Student: The target is dipicolinate synthase from Streptococcus.

Target sequence: MYQVVKMQAEFEPWWFFEDWQKNITESADFIQFDEALVCFKEEWQRLYQKLPCYQSRQTLLAAFWSSKEQYWCEECADYLQNYHSLLLLEDWEIVSQKHYIACFEQQKGLVSFSG

Starting minibinder: QLSERSLNEIEEEFISGQTEPAIKKLAKLLRENGFEDDAAMLEEAAEEEEAAGGSGAAAKKKLRRIFLKLFRKLEELLHRIQQAQQRRAQ

This is the structural model for those sequences.
């Protein structure tokens, strides 16, 4: 059983903190990996088109963000970043290594250039 | 000593619940890269969480937020270093 999960949180999806599932905004279940992967790719492209920064891993975990979505943290004396995250999970855990997809290992937006 | 390997070790330790070693390594990297005030802030948050004991949900959340912010700061620094090295190789 596979899950395609969207969440919003002040952290990226790969931390898997104890309460991480409370941040889920949408989820869908799939019997077949290939069905989940089609859904994951569609959602990945939608987030990619809407948000300028991202960090995506071959483990099928990705975080997308805009620096315009930040919240003040008194304890940090700084802003916290909101992340729009996308996960493809196998029984609510990171997929088995046989499902890793190297072309999803990519990132953008930590350094901006016009040149 | 800032590298993908060192940050991955810190990440894995923090995810696995080995928070004390992860915090010590992160603080060391911060100091090595000139972020002394940040390292002190992280260590202070860790001391507050420890002093709060098992009833410190707010202190635990504060420590997590500070840890993640500083971890990302070093990720950004590493990314900039790698891009600068890539430009020199061209």
């Amino acid at each position: 059983m596979y899950q395609v999960v969207k969440m919003q949180a002040e952290f990226e999806p790969w931390w898997f903190f104890e309460d991480w599932q409370k941040n889920i905004t949408e989820s869908a279940d799939f019997i077949q990996f290939d069905e989940a992967l089609v859904c994951f790719k569609e959602e990945w492209q939608r987030l990619y088109q809407k948000l300028p920064c991202y960090q995506s891993r071959q483990t099928l975990l990705a975080a997308f963000w805009s620096s315009k979505e930040q919240y003040w943290c008194e304890e940090c004396a700084d802003y916290l970043q909101n992340y729009h995250s996308l996960l493809l999970l196998e029984d609510w855990e990171i997929v088995s290594q046989k499902h890793y997809i190297a072309c999803f290992e990519q990132q953008k937006g930590l350094v901006s250039f016009s040149g | 000593q800032l590298s993908e390997r060192s940050l991955n070790e810190i990440e894995e330790e923090f995810i696995s619940g080995q928070t004390e070693p992860a915090i010590k390594k992160l603080a060391k990297l911060l100091r090595e890269n000139g972020f002394e005030d940040d390292a002190a802030m992280l260590e202070e948050a860790a001391e507050e969480e420890e002093a709060a004991g098992g009833s410190g949900a707010a202190a635990k959340k504060k420590l997590r937020r500070i840890f993640l912010k500083l971890f990302r700061k070093l990720e950004e620094l590493l990314h900039r270093i790698q891009q600068a090295q890539q430009r020199r190789a061209q």

All structures and effects on binding here come from computation, not experiment. What does F67Q+F71W+R80F do?

Tutor: Predicted binding is reduced, so the starting design remains the incumbent. In the binder's helix 4, Phe67 rests against target Trp15, whereas Gln67 only grazes target Phe17. Position 71 stays on Trp15, and position 80 trades target Val111 for Phe113. Losing an aromatic partner for Trp15 may hurt, but these mutations come together and none can be singled out.

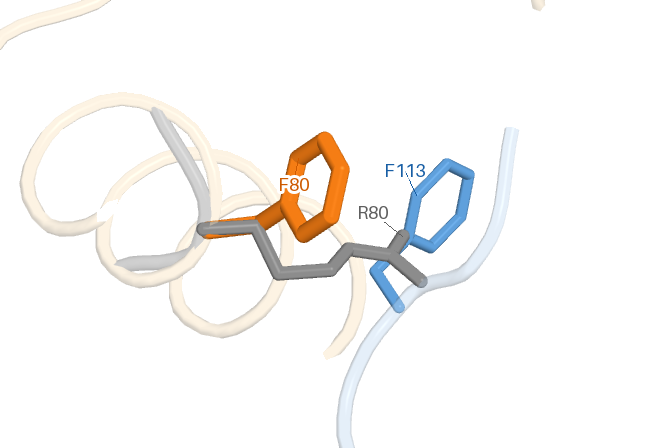
R80F near target Phe113, with the old binder overlaid on the new pose, the old side chain gray, the new one orange and target residues blue. Dashes in these pictures mark polar contacts in a single prediction; the text goes by what most predictions agree on, which may be fewer bonds.

Student: What about M41R?

Tutor: Predicted binding is improved, and this mutant becomes the incumbent. Met41, in binder helix 3, has no consistent partner, while Arg41 donates a hydrogen bond to the backbone of target Cys76. Methionine's side chain cannot do that, which plausibly explains the gain.

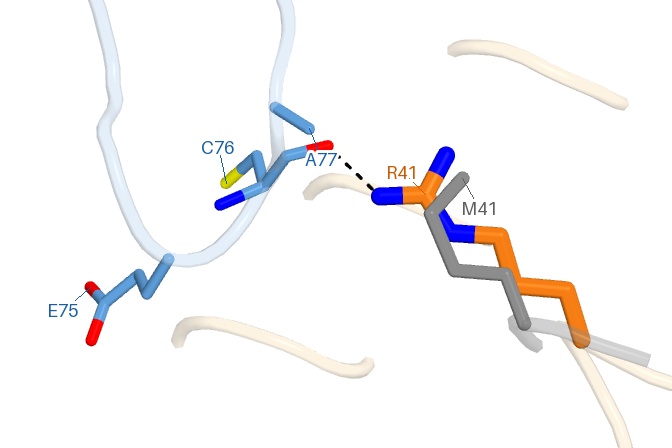
M41R beside target Glu75, Cys76 and Ala77.

Student: How does K61A fare?

Tutor: It gives weaker predicted binding, so Lys61 stays. This helix 4 lysine only brushes target Glu10, and alanine makes no lasting contact. A positive charge may be useful near this acidic patch even without a close pairing.

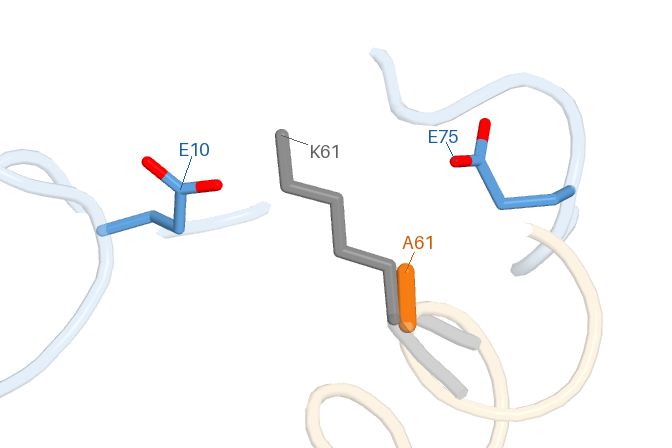
K61A with target Glu10 and Glu75.

Student: And R41Y?

Tutor: Predicted binding is reduced, and Arg41 is kept. Tyrosine just skims target Cys76 and loses the hydrogen bond to its backbone. Both methionine and tyrosine fall short of arginine, suggesting that a long, flexible donor matters more here than bulk.

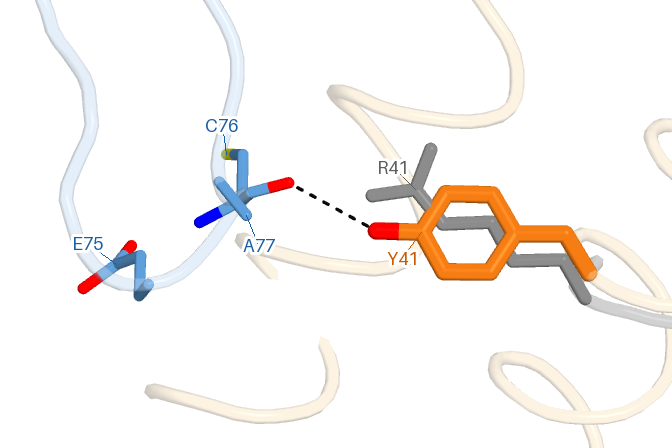
R41Y beside target Glu75, Cys76 and Ala77.

Student: What happens with R64K+E75K+E76Y?

Tutor: Predicted binding is much weaker, and the incumbent stands. On binder helix 4, Arg64 lies against target Phe11 and Phe17, but lysine keeps only Phe17. Binder Glu75, lightly touching target Gln55, becomes a lysine close to target Arg57, while Tyr76 settles onto target Val111. Repulsion from Arg57 and reduced aromatic contact are both possible causes.

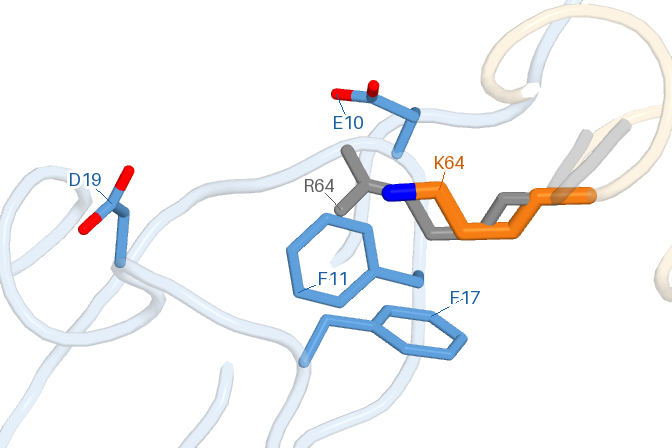
R64K among target Glu10, Phe11, Phe17 and Asp19.

Student: What does R72Y do?

Tutor: It sharply reduces predicted binding and is dropped. Arg72, in binder helix 4, forms a salt bridge with target Glu12 and both touches and hydrogen-bonds to target Tyr83. Tyrosine makes hydrogen bonds to target Glu12 and Trp15 instead. These apparently cannot replace the charge pair and the hold on Tyr83.

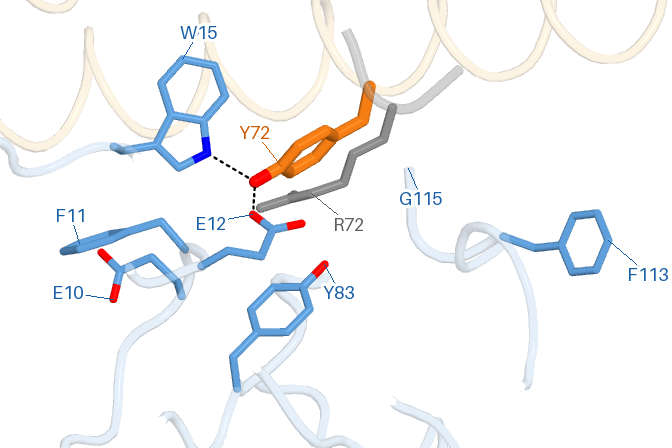
R72Y with target Glu12, Trp15, Tyr83 and their neighbors.

Student: How about L68F?

Tutor: Predicted binding is far weaker, so Leu68 remains. This helix 4 leucine nestles against target Trp15 and Phe17. The mutant cannot be placed reliably on the target, leaving its contacts unknown. Perhaps a rigid ring is too large for the space leucine fills.

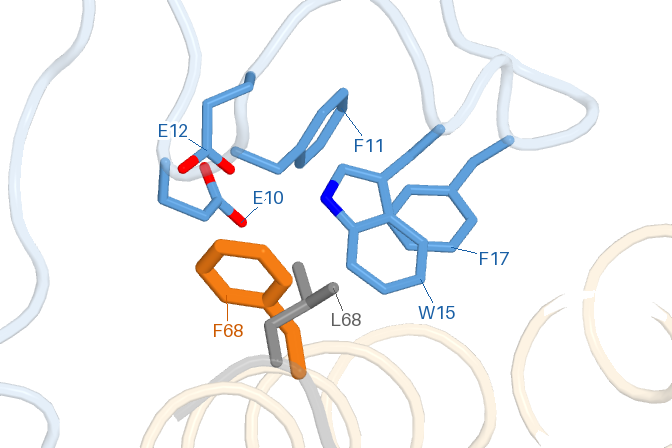
L68F near target Phe11, Trp15 and Phe17.

Student: And R64S+R65I+E76K?

Tutor: Predicted binding is greatly reduced, and none is kept. In the incumbent's helix 4, Arg64 covers target Phe11 and Phe17, Arg65 forms salt bridges with target Glu10 and Glu75, and Glu76 grazes target Leu110 and Val111. The mutant has no trustworthy bound arrangement, so the contacts cannot say which change is responsible.

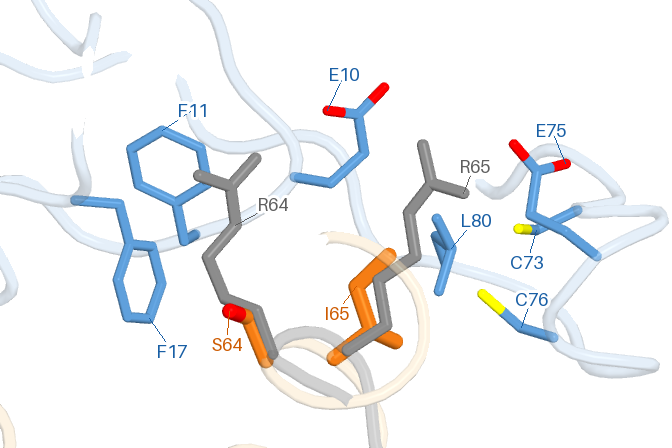
R65I and R64S with target Glu10, Phe11, Phe17, Glu75, Cys76 and Leu80.

Student: What comes of E11Q+K62R+R65A?

Tutor: Predicted binding is stronger, and all three join Arg41 in the incumbent. In binder helix 1, Gln11 stays against target Trp15 but gives up glutamate's salt bridge to target Arg57. In helix 4, position 62 goes from brushing target Glu75 to resting on Cys76. Ala65 keeps Cys76 while losing arginine's salt bridges and its contact with target Leu80. Binder Ala58 and Lys61 now meet target Glu75 and Cys73, respectively. The helix may sit more snugly, outweighing the lost charge pairs, though the credit belongs to the set.

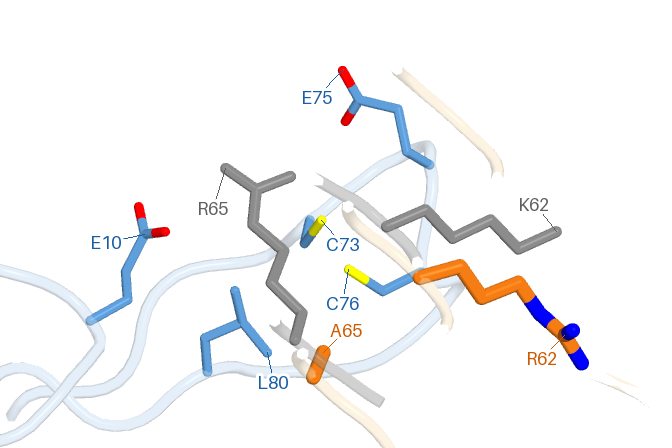
R65A and K62R with target Glu10, Cys73, Glu75, Cys76 and Leu80.

Student: What about Q11V?

Tutor: Predicted binding is much reduced, so Gln11 stays. Both side chains lie against target Trp15, and the contacts do not explain the difference. Short, branched valine may suit this helical site less well than the longer glutamine or glutamate.

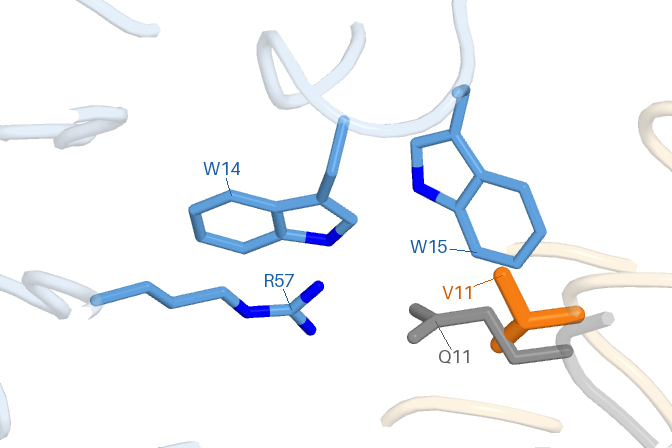
Q11V near target Trp14, Trp15 and Arg57.

Student: How does H79Y do?

Tutor: Predicted binding is essentially unchanged, and the incumbent holds. Its His79, in helix 4, has no regular partner, whereas tyrosine leans on target Gln107. Binder Glu75 also gains bonds to target Gln55 and Arg57, so additional contacts need not bring a benefit.

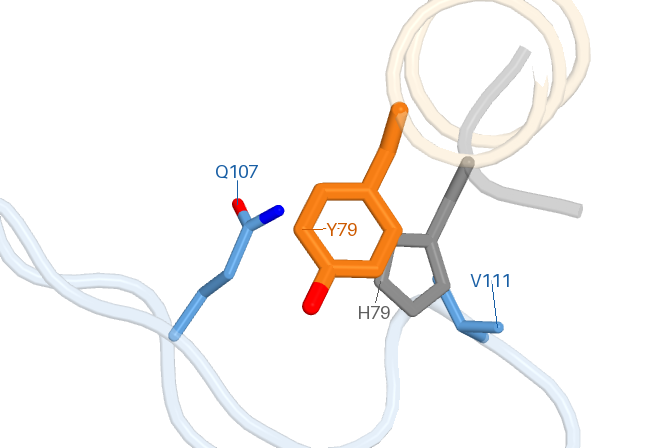
H79Y beside target Gln107 and Val111.

Student: And A58R+R64V+F67V?

Tutor: This mutant has far weaker predicted binding and is set aside. Along binder helix 4, Arg58 adds a salt bridge to target Glu75 and Val64 still touches target Phe17, but Val67 loses phenylalanine's contact with target Trp15. Binder Arg41 also loses a salt bridge to target Asp78. Both mutants lacking Phe67 fare worse, which suggests its ring matters, although neither isolates it.

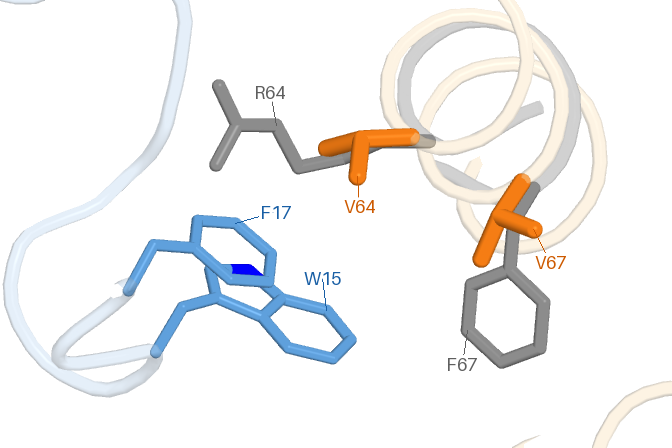
R64V and F67V with target Trp15 and Phe17.

Student: What does H79W give?

Tutor: About the same predicted binding, so His79 is retained. Like tyrosine, tryptophan reaches target Gln107 where the incumbent's histidine has no firm contact. A larger ring against this polar residue seems to offer little.

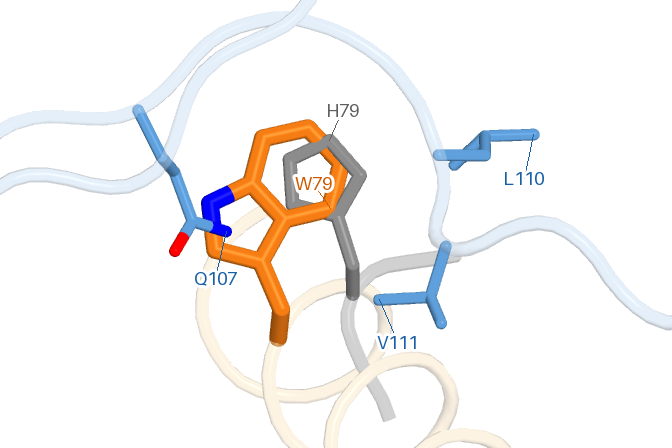
H79W near target Gln107, Leu110 and Val111.

Student: What about N8D+A65S+R88L?

Tutor: Predicted binding is effectively unchanged, and these are not carried forward. Binder positions 8, in helix 1, and 88, in helix 4, have no stable target contact before or after. Ser65 touches target Cys76 as alanine does, suggesting that either small residue fits.

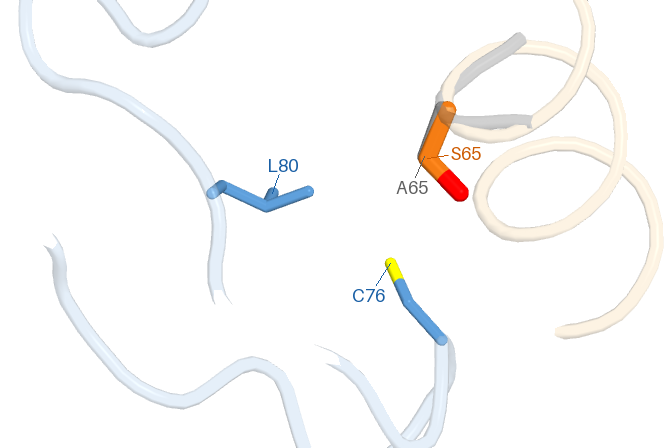
A65S beside target Cys76 and Leu80.

Student: How does E75F fare?

Tutor: It leaves predicted binding about level, so the binder keeps Glu75. In the incumbent this helix 4 residue lies against target Phe113, while phenylalanine meets target Gln55 and Leu110. One set of contacts may simply compensate for the other.

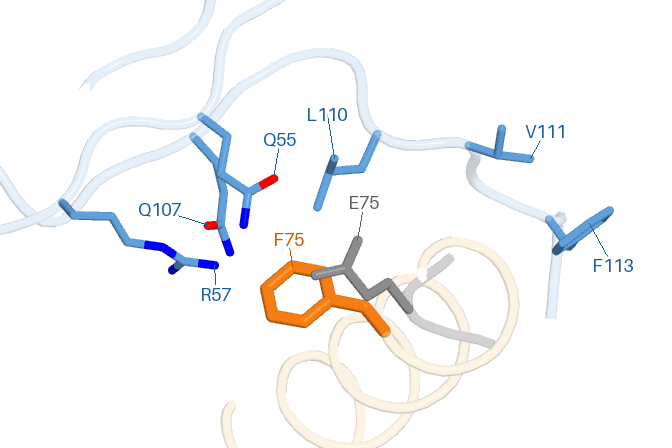
E75F among target Gln55, Arg57, Leu110 and Phe113.

Student: And N8D alone?

Tutor: Predicted binding is practically unchanged, and Asn8 stays. Neither asparagine nor aspartate engages the target consistently from this helix 1 position, which probably explains why the added charge matters so little.

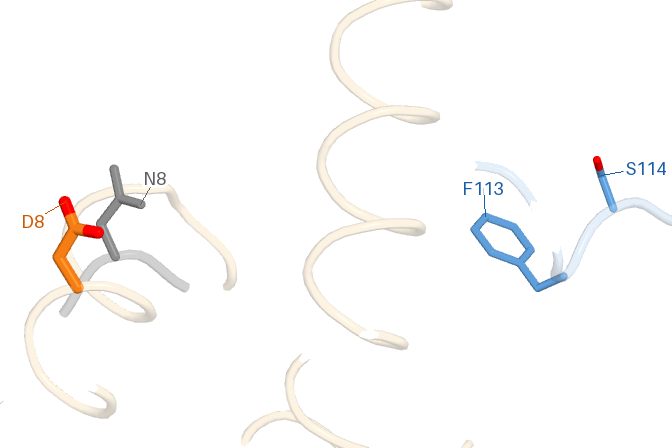
N8D with target Phe113 and Ser114.

Student: What does F71W do alone?

Tutor: It improves predicted binding, and Trp71 enters the incumbent. Both rings rest on target Trp15 from helix 4, but the broader indole may cover it better. Elsewhere, binder Gln11 gains a hydrogen bond to the backbone of target Trp14, and binder Glu75 one to target Gln55, while binder Phe14 leaves Trp15. This mutation also appears in F67Q+F71W+R80F, showing how an unfavorable combination can hide a useful change.

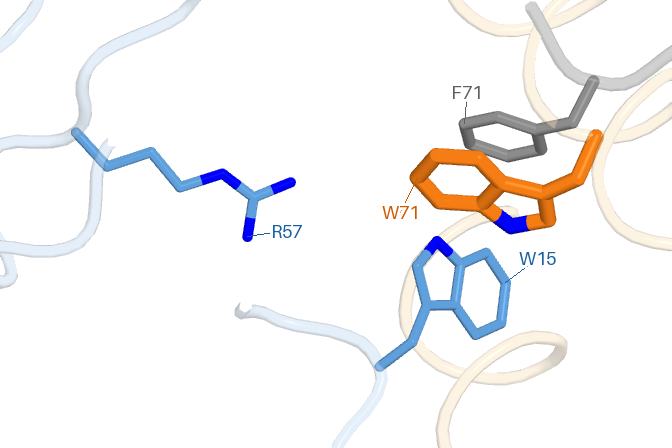
F71W beside target Trp15 and Arg57.

Student: What about E76A?

Tutor: Predicted binding is roughly unchanged, so Glu76 remains. From binder helix 4 it lies against target Leu110 and Val111, which alanine hardly reaches. That contact appears to contribute little.

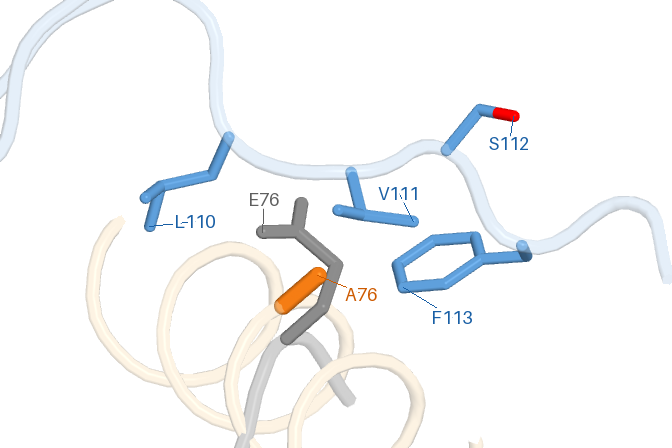
E76A near target Leu110, Val111, Ser112 and Phe113.

Student: Which design is best overall?

Tutor: The one carrying E11Q+M41R+K62R+R65A+F71W. Its predicted binding is far stronger than the starting design's, and its interface is modelled with confidence.

Final sequence: QLSERSLNEIQEEFISGQTEPAIKKLAKLLRENGFEDDAARLEEAAEEEEAAGGSGAAAKKRLRAIFLKLWRKLEELLHRIQQAQQRRAQ

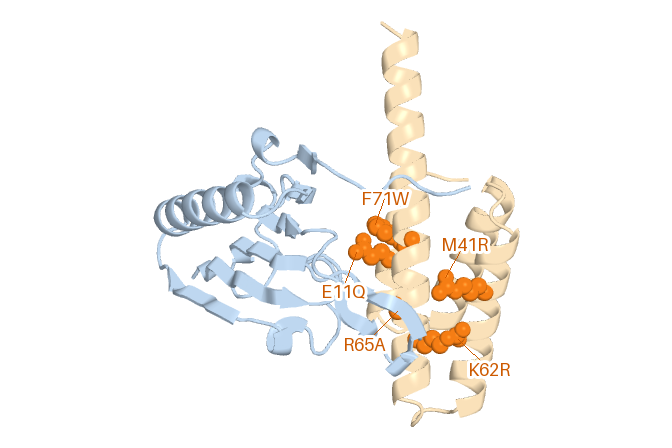
The whole final complex, with the target pale blue, the binder pale orange and side chains that differ from the start as orange spheres.

Student: What does this target want from a binder?

Tutor: The predictions favor a closely fitted surface around target Trp15 and Phe17. On the binder, that means leucine at 68, tryptophan at 71, glutamine rather than valine at 11, and probably Phe67 and Arg64, which are only changed in combinations.

They also favor positive side chains facing the target's acidic regions: binder Arg72 at target Glu12 and Tyr83, and binder Lys61, which ends up paired with target Glu75. Arginine is preferred at binder position 41, although it has no steady contact in the final model. Against target Cys76, a small residue at 65 works in the company of Arg62 and Gln11. Binder positions 8, 76 and 79 tolerate the single mutations tried, and 75 accepts phenylalanine.

The changes to avoid, according to the predictions, are phenylalanine at 68, tyrosine at 72 or 41, valine at 11, alanine at 61 and, less certainly, a positive charge beside target Arg57.